Engineer: What is the target?

Analyst: It is a phage head-tail adapter protein from Lactococcus, or possibly one domain of it.

Engineer: The binder is an antibody Fv, and each chain is numbered sequentially.

The target sequence is: MSVINLLETIAPDVKVVFKDKQNKTIIKWKQGFDTKILDPTFKFKKILTLDPERADYITVIVGD

The starting design is: VH: EVQLVESGGGLVQPGGSLRLSCAASGFTFKYAFMHWVRQAPGKGLEWVASIYTYTGYTSYADSVKGRFTISADTSKNTAYLQMNSLRAEDTAVYYCARSGNDDDDFWKFFYMAYWGQGTLVTVSS VL: DIQMTQSPSSLSASVGDRVTITCRASQSVDDDYLAWYQQKPGKAPKLLIYSISTLQSGVPSRFSGSRSGTDFTLTISSLQPEDFATYYCQQLNFPPPYTFGQGTKVELK

The two are predicted to dock like this:
């Protein structure tokens, strides 16, 4: 699954924290934000893990 | 500890140019939302420009579009404001600011939680 | 673009007074994208409140934020000597601009 596939699937108000493999926060995202903030290359990055444990956002680790 | 240090302010004539620098430390600069905010003497705060350092996404206030350019060099942990075609109304203290990065509070990422000391730009004949 | 109109532009108050400062947005703002700042002369602004009502770390509980429609309110429940300053609201709705209110100067009566 890629970043763009996830964004097409999640509900309009869902919040996402995208992190790199070193667990550094890349960007915090809410559906409805201007997608021009996302680099086109970032949109095609592979999702490595998805953690929904927090009530207020989901955490997503991305790879290549 | 997050630190932001502005430099490059000074006296310049109308029509002139100046480049401001914001040296950053204490956070992951390659994924930072960086801002310039200015304050004319005795006046309020005015947002000038922002950059998201990872993607290079930039935005500008209408008052500076076409004259100012925000940029970042991640190898130097430094944001810049290139100011061209300066006018008297650009006279201000220019602050560098960074949005917060608190993994426990989603929304703090978007608010200007960290500010530098400011650098004075004076545009006069 | 969203303009933020602060009122009053200045006020005089005594230590212990309840102080209320209002920002009005020219159109709807997302509920989570409003901040309040404090600025003392010669200093950079300091974030007090983000997301309308959430206190920044280290900010005393006498500060509070609230919303009614397009009106956003900063309240200082019992003014202290260190609270004499200028206060700004800011909306941070995407896409920019990220507009500030004009400021409210709180002065000793």
């Amino acid at each position: 699954m890629s970043v763009i596939n996830l964004l097409e699937t999640i509900a309009p108000d869902v919040k996402v924290v995208f992190k790199d493999k070193q667990n550094k926060t890349i960007i915090k995202w809410k559906q409805g934000f201007d997608t021009k903030i996302l680099d086109p290359t970032f949109k095609f990055k592979k999702i490595l893990t998805l953690d929904p444990e927090r009530a207020d956002y989901i955490t997503v680790i991305v790879g290549d | 500890e997050v630190q932001l240090v502005e430099s490059g302010g000074g006296l310049v004539q109308p029509g002139g140019s100046l480049r401001l620098s914001c040296a950053a430390s204490g956070f992951t600069f390659k994924y930072a939302f960086m801002h310039w905010v200015r304050q004319a003497p005795g006046k309020g705060l005015e947002w000038v420009a922002s950059i998201y350092t990872y993607t290079g996404y930039t935005s500008y206030a209408d008052s500076v579009k076409g004259r100012f350019t925000i940029s970042a060099d991640t190898s130097k942990n430094t944001a810049y404001l290139q100011m061209n075609s300066l006018r008297a109304e650009d006279t201000a203290v220019y602050y560098c600011a960074r949005s917060g990065n608190d993994d426990d509070d989603f929304w703090k990422f978007f608010y200007m939680a960290y500010w530098g000391q400011g650098t004075l730009v004076t545009v006069s004949s | 673009d969203i303009q933020m109109t602060q009122s009053p532009s200045s006020l005089s108050a005594s230590v212990g007074d309840r102080v209320t400062i209002t920002c009005r947005a020219s159109q709807s703002v997302d509920d989570d994208y409003l901040a309040w700042y404090q600025q003392k002369p010669g200093k950079a602004p300091k974030l007090l409140i983000y997301s309308i009502s959430t206190l920044q770390s280290g900010v005393p509980s006498r500060f509070s934020g609230s919303r009614s429609g397009t009106d956003f309110t900063l309240t200082i429940s019992s003014l202290q000597p260190e609270d004499f300053a200028t206060y700004y609201c800011q909306q941070l709705n995407f896409p920019p601009p990220y507009t500030f209110g004009q400021g409210t100067k709180v002065e000793l009566k």

Where is the site?

Analyst: It spans strands at target Lys15 to Val17 and Ile26 to Lys30, helical residues including Ile37 and Phe42, and loop residues such as Asp20, Thr25, Phe33 and Tyr57. All structures and binding effects here are computed, not measured. Each variant is compared with the template, the best design so far.

Engineer: What do heavy-chain Tyr31Ile and Asp102Trp do together?

Analyst: The variant is predicted to bind worse. The mutations put hydrophobic side chains in CDR-H1 and CDR-H3, but neither this variant nor the starting design has a reliable pose, so contacts cannot explain why.

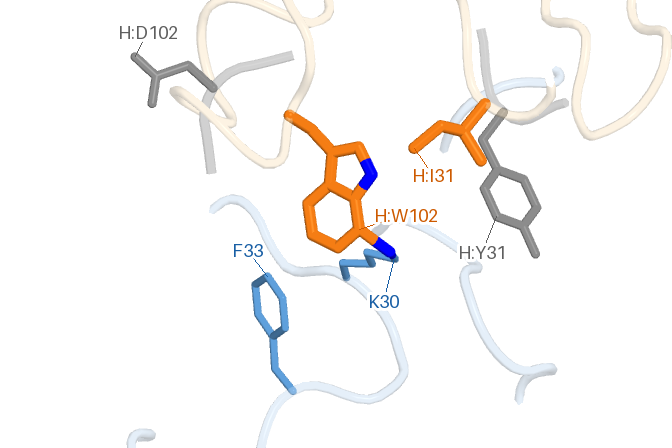
Heavy-chain Tyr31Ile and Asp102Trp, overlaid near target Lys30 and Phe33, with old side chains gray, new ones orange and target residues blue. Dashes in these pictures mark polar contacts in a single prediction; a bond that most other predictions lack is treated as absent in the text.

Engineer: And heavy-chain Asp105Gln?

Analyst: It ranks lower. CDR-H3 loses a negative charge, and the binder's placement remains uncertain.

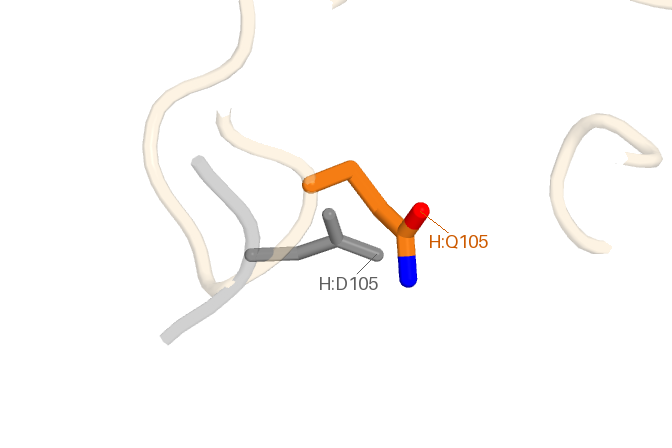
Heavy-chain Asp105Gln, with no target residue close enough to draw.

Engineer: What about heavy-chain Asp102Ser?

Analyst: That is expected to hurt. Serine is smaller and neutral, and aspartate may suit this lysine-rich site better, but without a dependable pose that is a guess.

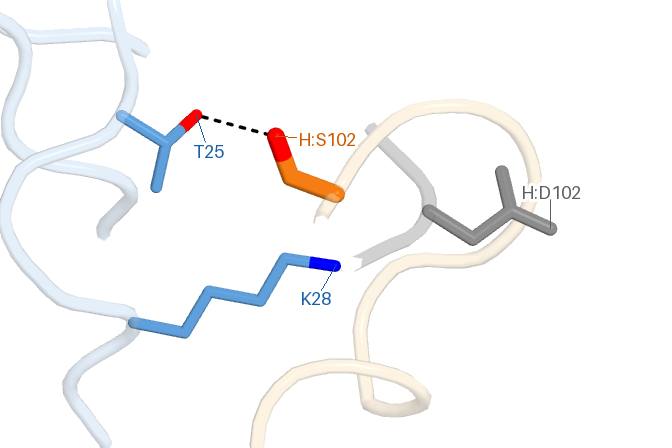
Heavy-chain Asp102Ser with target Thr25 and Lys28.

Engineer: How do heavy-chain Tyr31Gly and Tyr52Glu fare?

Analyst: The pair is predicted to be harmful. It strips aromatic rings from CDR-H1 and CDR-H2 and adds a charge. No clear pose emerges, and the mutations' effects cannot be separated.

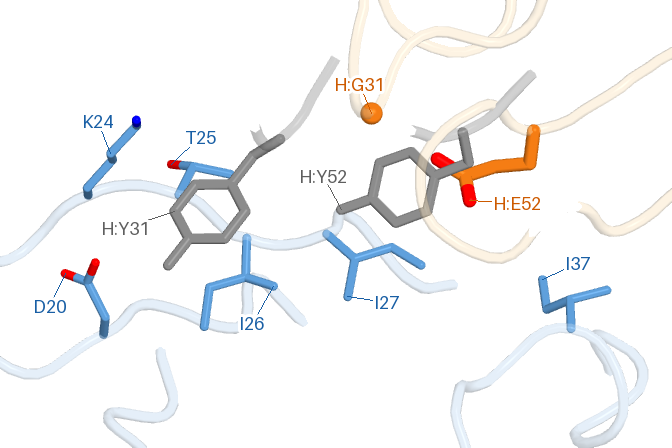
Heavy-chain Tyr31Gly and Tyr52Glu with target Asp20, Lys24, Thr25, Ile26, Ile27 and Ile37.

Engineer: What happens with heavy-chain Phe110Leu?

Analyst: It ranks lower. Leucine keeps this CDR-H3 position hydrophobic but lacks the flat ring. There are still no trustworthy contacts to interpret.

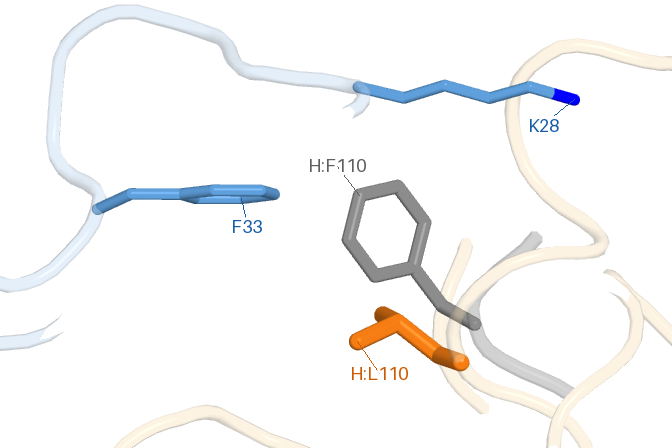
Heavy-chain Phe110Leu with target Lys28 and Phe33.

Engineer: And heavy-chain Asp104Asn?

Analyst: It is predicted to be harmless, ranking about the same. Asparagine keeps the shape and drops the charge in CDR-H3. The pose stays unresolved, and the starting design remains the template.

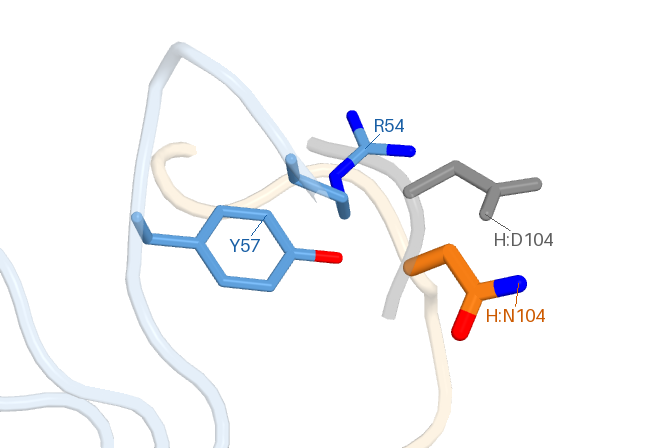
Heavy-chain Asp104Asn with target Arg54 and Tyr57.

Engineer: What does heavy-chain Tyr52Phe do?

Analyst: It is predicted to bind far better. A confident pose appears, with this CDR-H2 ring against target Ile26, Ile27 and Ile37. Only a hydroxyl is removed, so the likely reason is that these isoleucines offer a buried polar group no hydrogen-bond partner. This variant becomes the template.

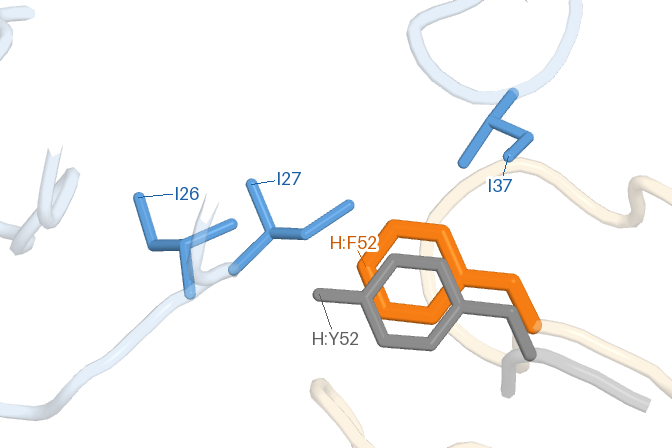
Heavy-chain Tyr52Phe with target Ile26, Ile27 and Ile37.

Engineer: On that template, what about heavy-chain Tyr31Arg?

Analyst: It ranks far lower. The tyrosine hydrogen-bonds to target Asp20 and lies against that residue, Thr25 and Ile26. With arginine, the whole pose becomes uncertain. Although arginine could in principle pair with an aspartate, this spot seems to need the ring's shape too.

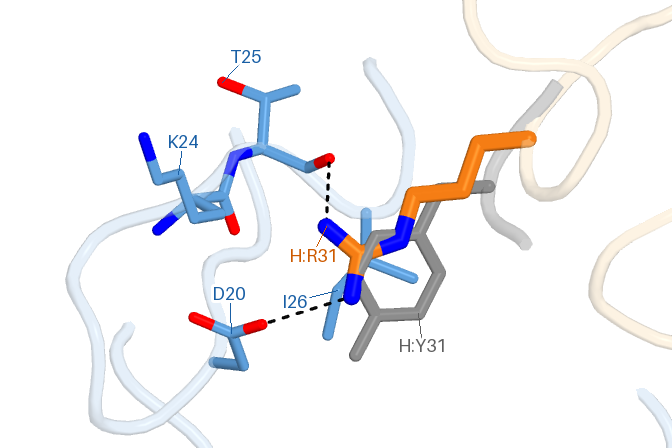
Heavy-chain Tyr31Arg with target Asp20, Lys24, Thr25 and Ile26.

Engineer: And heavy-chain Phe106Gln?

Analyst: The prediction is worse binding. In CDR-H3, the phenylalanine covers target Lys15, Val17, Lys28 and Tyr57, whereas glutamine makes only a backbone hydrogen bond with Lys28. Heavy-chain Trp107 picks up target Val17, Lys28 and Tyr57, but other contacts with Ile26, Ile27 and Lys28 disappear. A broad nonpolar face probably suits this patch, since lysine stems are greasy too.

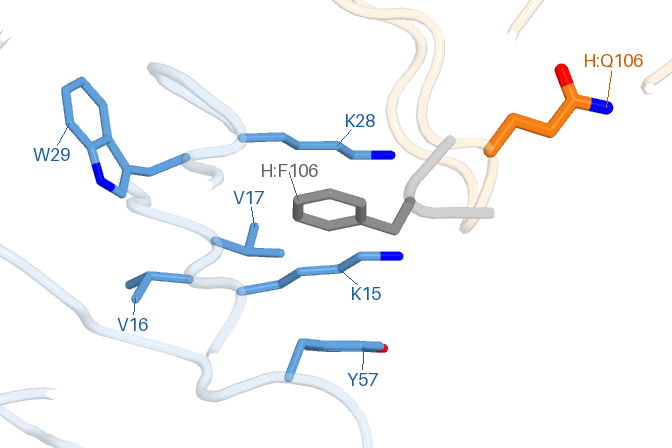
Heavy-chain Phe106Gln with target Lys15, Val16, Val17, Lys28, Trp29 and Tyr57.

Engineer: How does light-chain Tyr33Phe fare?

Analyst: It is expected to help greatly. Both rings at this CDR-L1 position touch target Phe33, and light-chain Phe94 actually loses its contact with that residue, so the contacts do not explain the gain. Perhaps the hydroxyl is costly to bury beside a nonpolar ring. The mutation joins heavy-chain Tyr52Phe in the template.

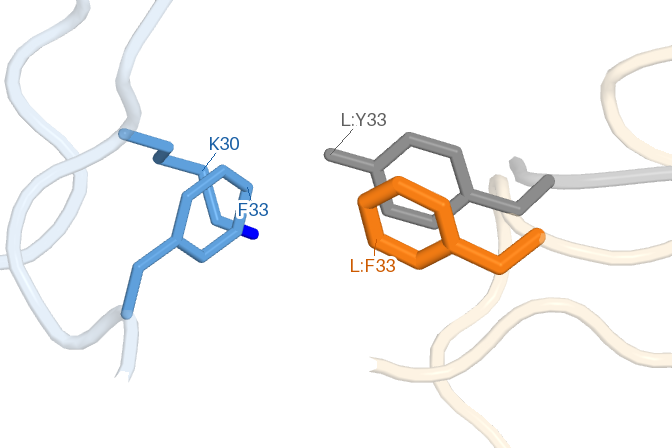
Light-chain Tyr33Phe with target Lys30 and Phe33.

Engineer: What about heavy-chain Trp107Phe?

Analyst: This variant ranks much lower. The CDR-H3 tryptophan reaches target Lys15 and Lys30, while phenylalanine keeps only Lys15. New contacts from heavy-chain Tyr31 to target Thr25 and heavy-chain Phe106 to target Trp29 do not compensate. The larger ring is probably needed to span both lysines.

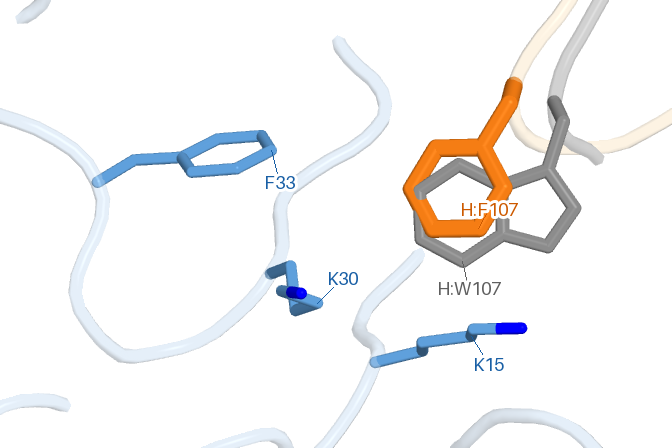
Heavy-chain Trp107Phe with target Lys15, Lys30 and Phe33.

Engineer: And heavy-chain Phe106Gln together with light-chain Ile52Leu?

Analyst: They are predicted to bind far worse. Glutamine again trades the ring's contacts for a backbone hydrogen bond with target Lys28, and heavy-chain Asp102 lets go of target Thr25. Light-chain Asp32 gains salt bridges to target Lys15 and Lys30 without rescuing the variant. Light-chain position 52, in CDR-L2, has no lasting target contact either way. The earlier glutamine result points to the lost ring, though the leucine may contribute.

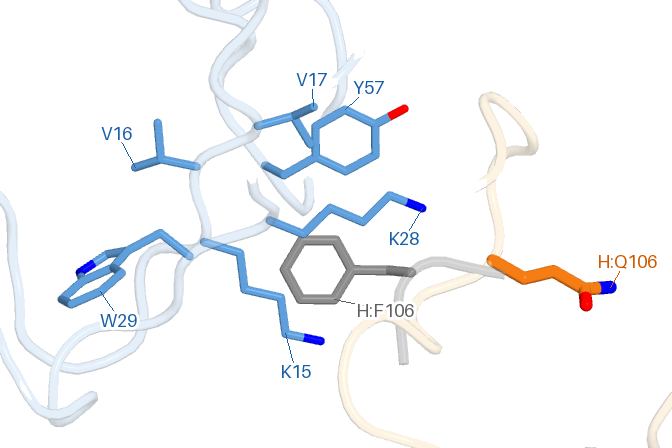
Heavy-chain Phe106Gln with target Lys15, Val16, Val17, Lys28, Trp29 and Tyr57.

Engineer: What do heavy-chain Phe33Leu and light-chain Leu92Ala do?

Analyst: Together they are predicted to be helpful. In CDR-H1, the phenylalanine rests on target Ile27 and Ile37, while leucine only grazes Ile37. Light-chain position 92, in CDR-L3, makes no consistent target contact before or after. However, light-chain Phe94 leaves target Asp34 and gains Ile27 and Phe33, while light-chain Pro95 takes up Asp34. The smaller side chains may let CDR-L3 settle onto the hydrophobic patch, but neither can be credited alone. Both enter the template.

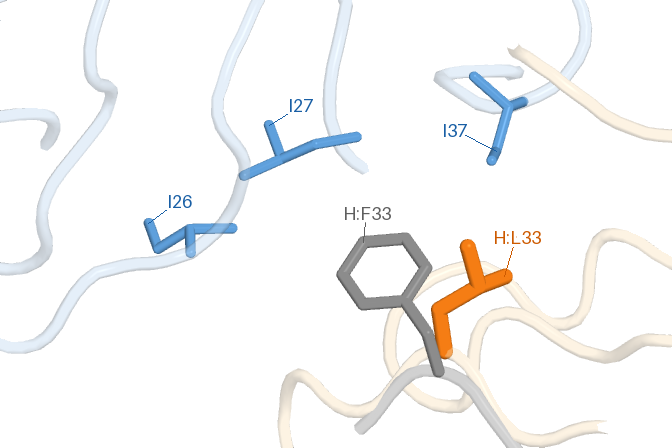
Heavy-chain Phe33Leu with target Ile26, Ile27 and Ile37.

Engineer: How about heavy-chain Phe106Val?

Analyst: It is expected to hurt badly. Like glutamine, valine gives up the ring's contacts and makes just a backbone hydrogen bond with target Lys28. Heavy-chain Phe109 and Phe110 lose that lysine, and heavy-chain Trp107 shifts onto it from target Lys30. Being hydrophobic is apparently not enough here, and the ring's size or flatness seems to matter.

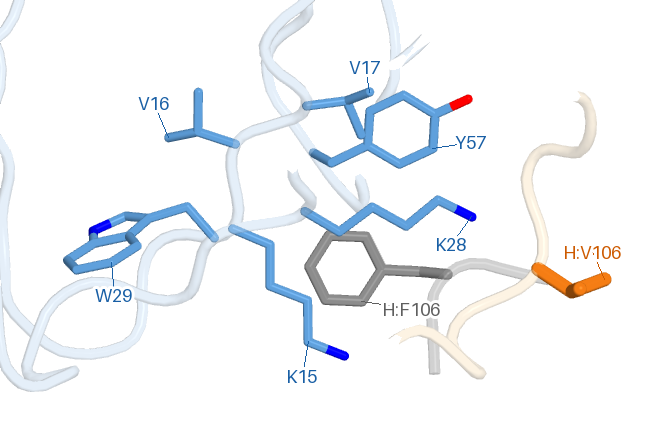
Heavy-chain Phe106Val with target Lys15, Val16, Val17, Lys28, Trp29 and Tyr57.

Engineer: And heavy-chain Tyr31Ile with Tyr54Leu?

Analyst: That pair ranks far lower. In the template, heavy-chain Tyr31 hydrogen-bonds to target Asp20 and touches Ile26, while heavy-chain Tyr54, in CDR-H2, meets target Ile26 and Phe42. The variant has no reliable pose. The aliphatic replacements probably cannot stand in for the rings and the hydrogen bond, though their separate costs are unknown.

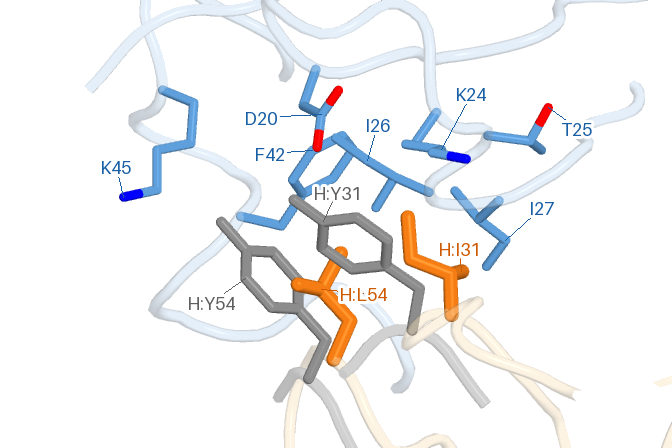
Heavy-chain Tyr31Ile and Tyr54Leu, overlaid near target Asp20, Lys24, Thr25, Ile26, Ile27, Phe42 and Lys45.

Engineer: Which design comes out best overall?

Analyst: The one carrying heavy-chain Phe33Leu and Tyr52Phe with light-chain Tyr33Phe and Leu92Ala. It has a confidently modelled interface and is predicted to bind far better than the start.

Its sequence is: VH: EVQLVESGGGLVQPGGSLRLSCAASGFTFKYALMHWVRQAPGKGLEWVASIFTYTGYTSYADSVKGRFTISADTSKNTAYLQMNSLRAEDTAVYYCARSGNDDDDFWKFFYMAYWGQGTLVTVSS VL: DIQMTQSPSSLSASVGDRVTITCRASQSVDDDFLAWYQQKPGKAPKLLIYSISTLQSGVPSRFSGSRSGTDFTLTISSLQPEDFATYYCQQANFPPPYTFGQGTKVELK

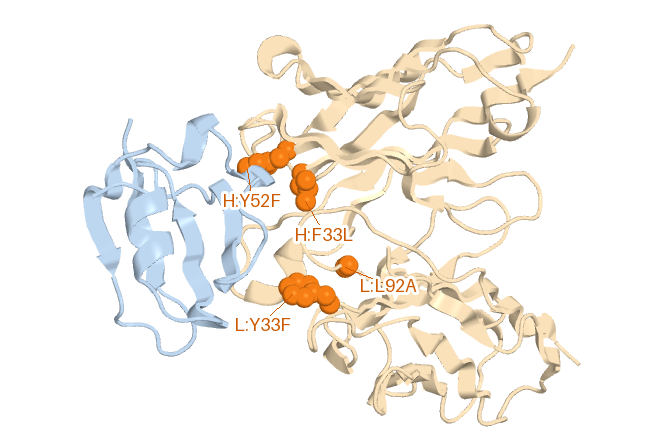
The whole final complex, with the target pale blue, the binder pale orange and side chains that differ from the start as orange spheres.

Engineer: So what does this target want from a binder?

Analyst: The predictions favor aromatic rings matched to their surroundings. Phenylalanine beats tyrosine at heavy-chain 52, against target Ile26, Ile27 and Ile37, and at light-chain 33, against target Phe33. Heavy-chain 31 favors tyrosine, whose hydroxyl has a partner in target Asp20. The lysine-rich strands favor large rings, with heavy-chain Phe106 over target Lys15, Val17, Lys28 and Tyr57, and heavy-chain Trp107 across target Lys15 and Lys30.

Heavy-chain Tyr54, Tyr57, Phe109 and Phe110 and light-chain Phe94 and Pro95 extend the modelled packing, while heavy-chain Thr55, Asp102 and Asp103 add hydrogen bonds. Smaller side chains at heavy-chain 33 and light-chain 92 are favored as a pair.

The predictions argue against hydroxyls facing the nonpolar patches, against shrinking the rings at heavy-chain 106 and 107 or replacing the tyrosine at heavy-chain 31, and against relying on new salt bridges to make up for lost packing.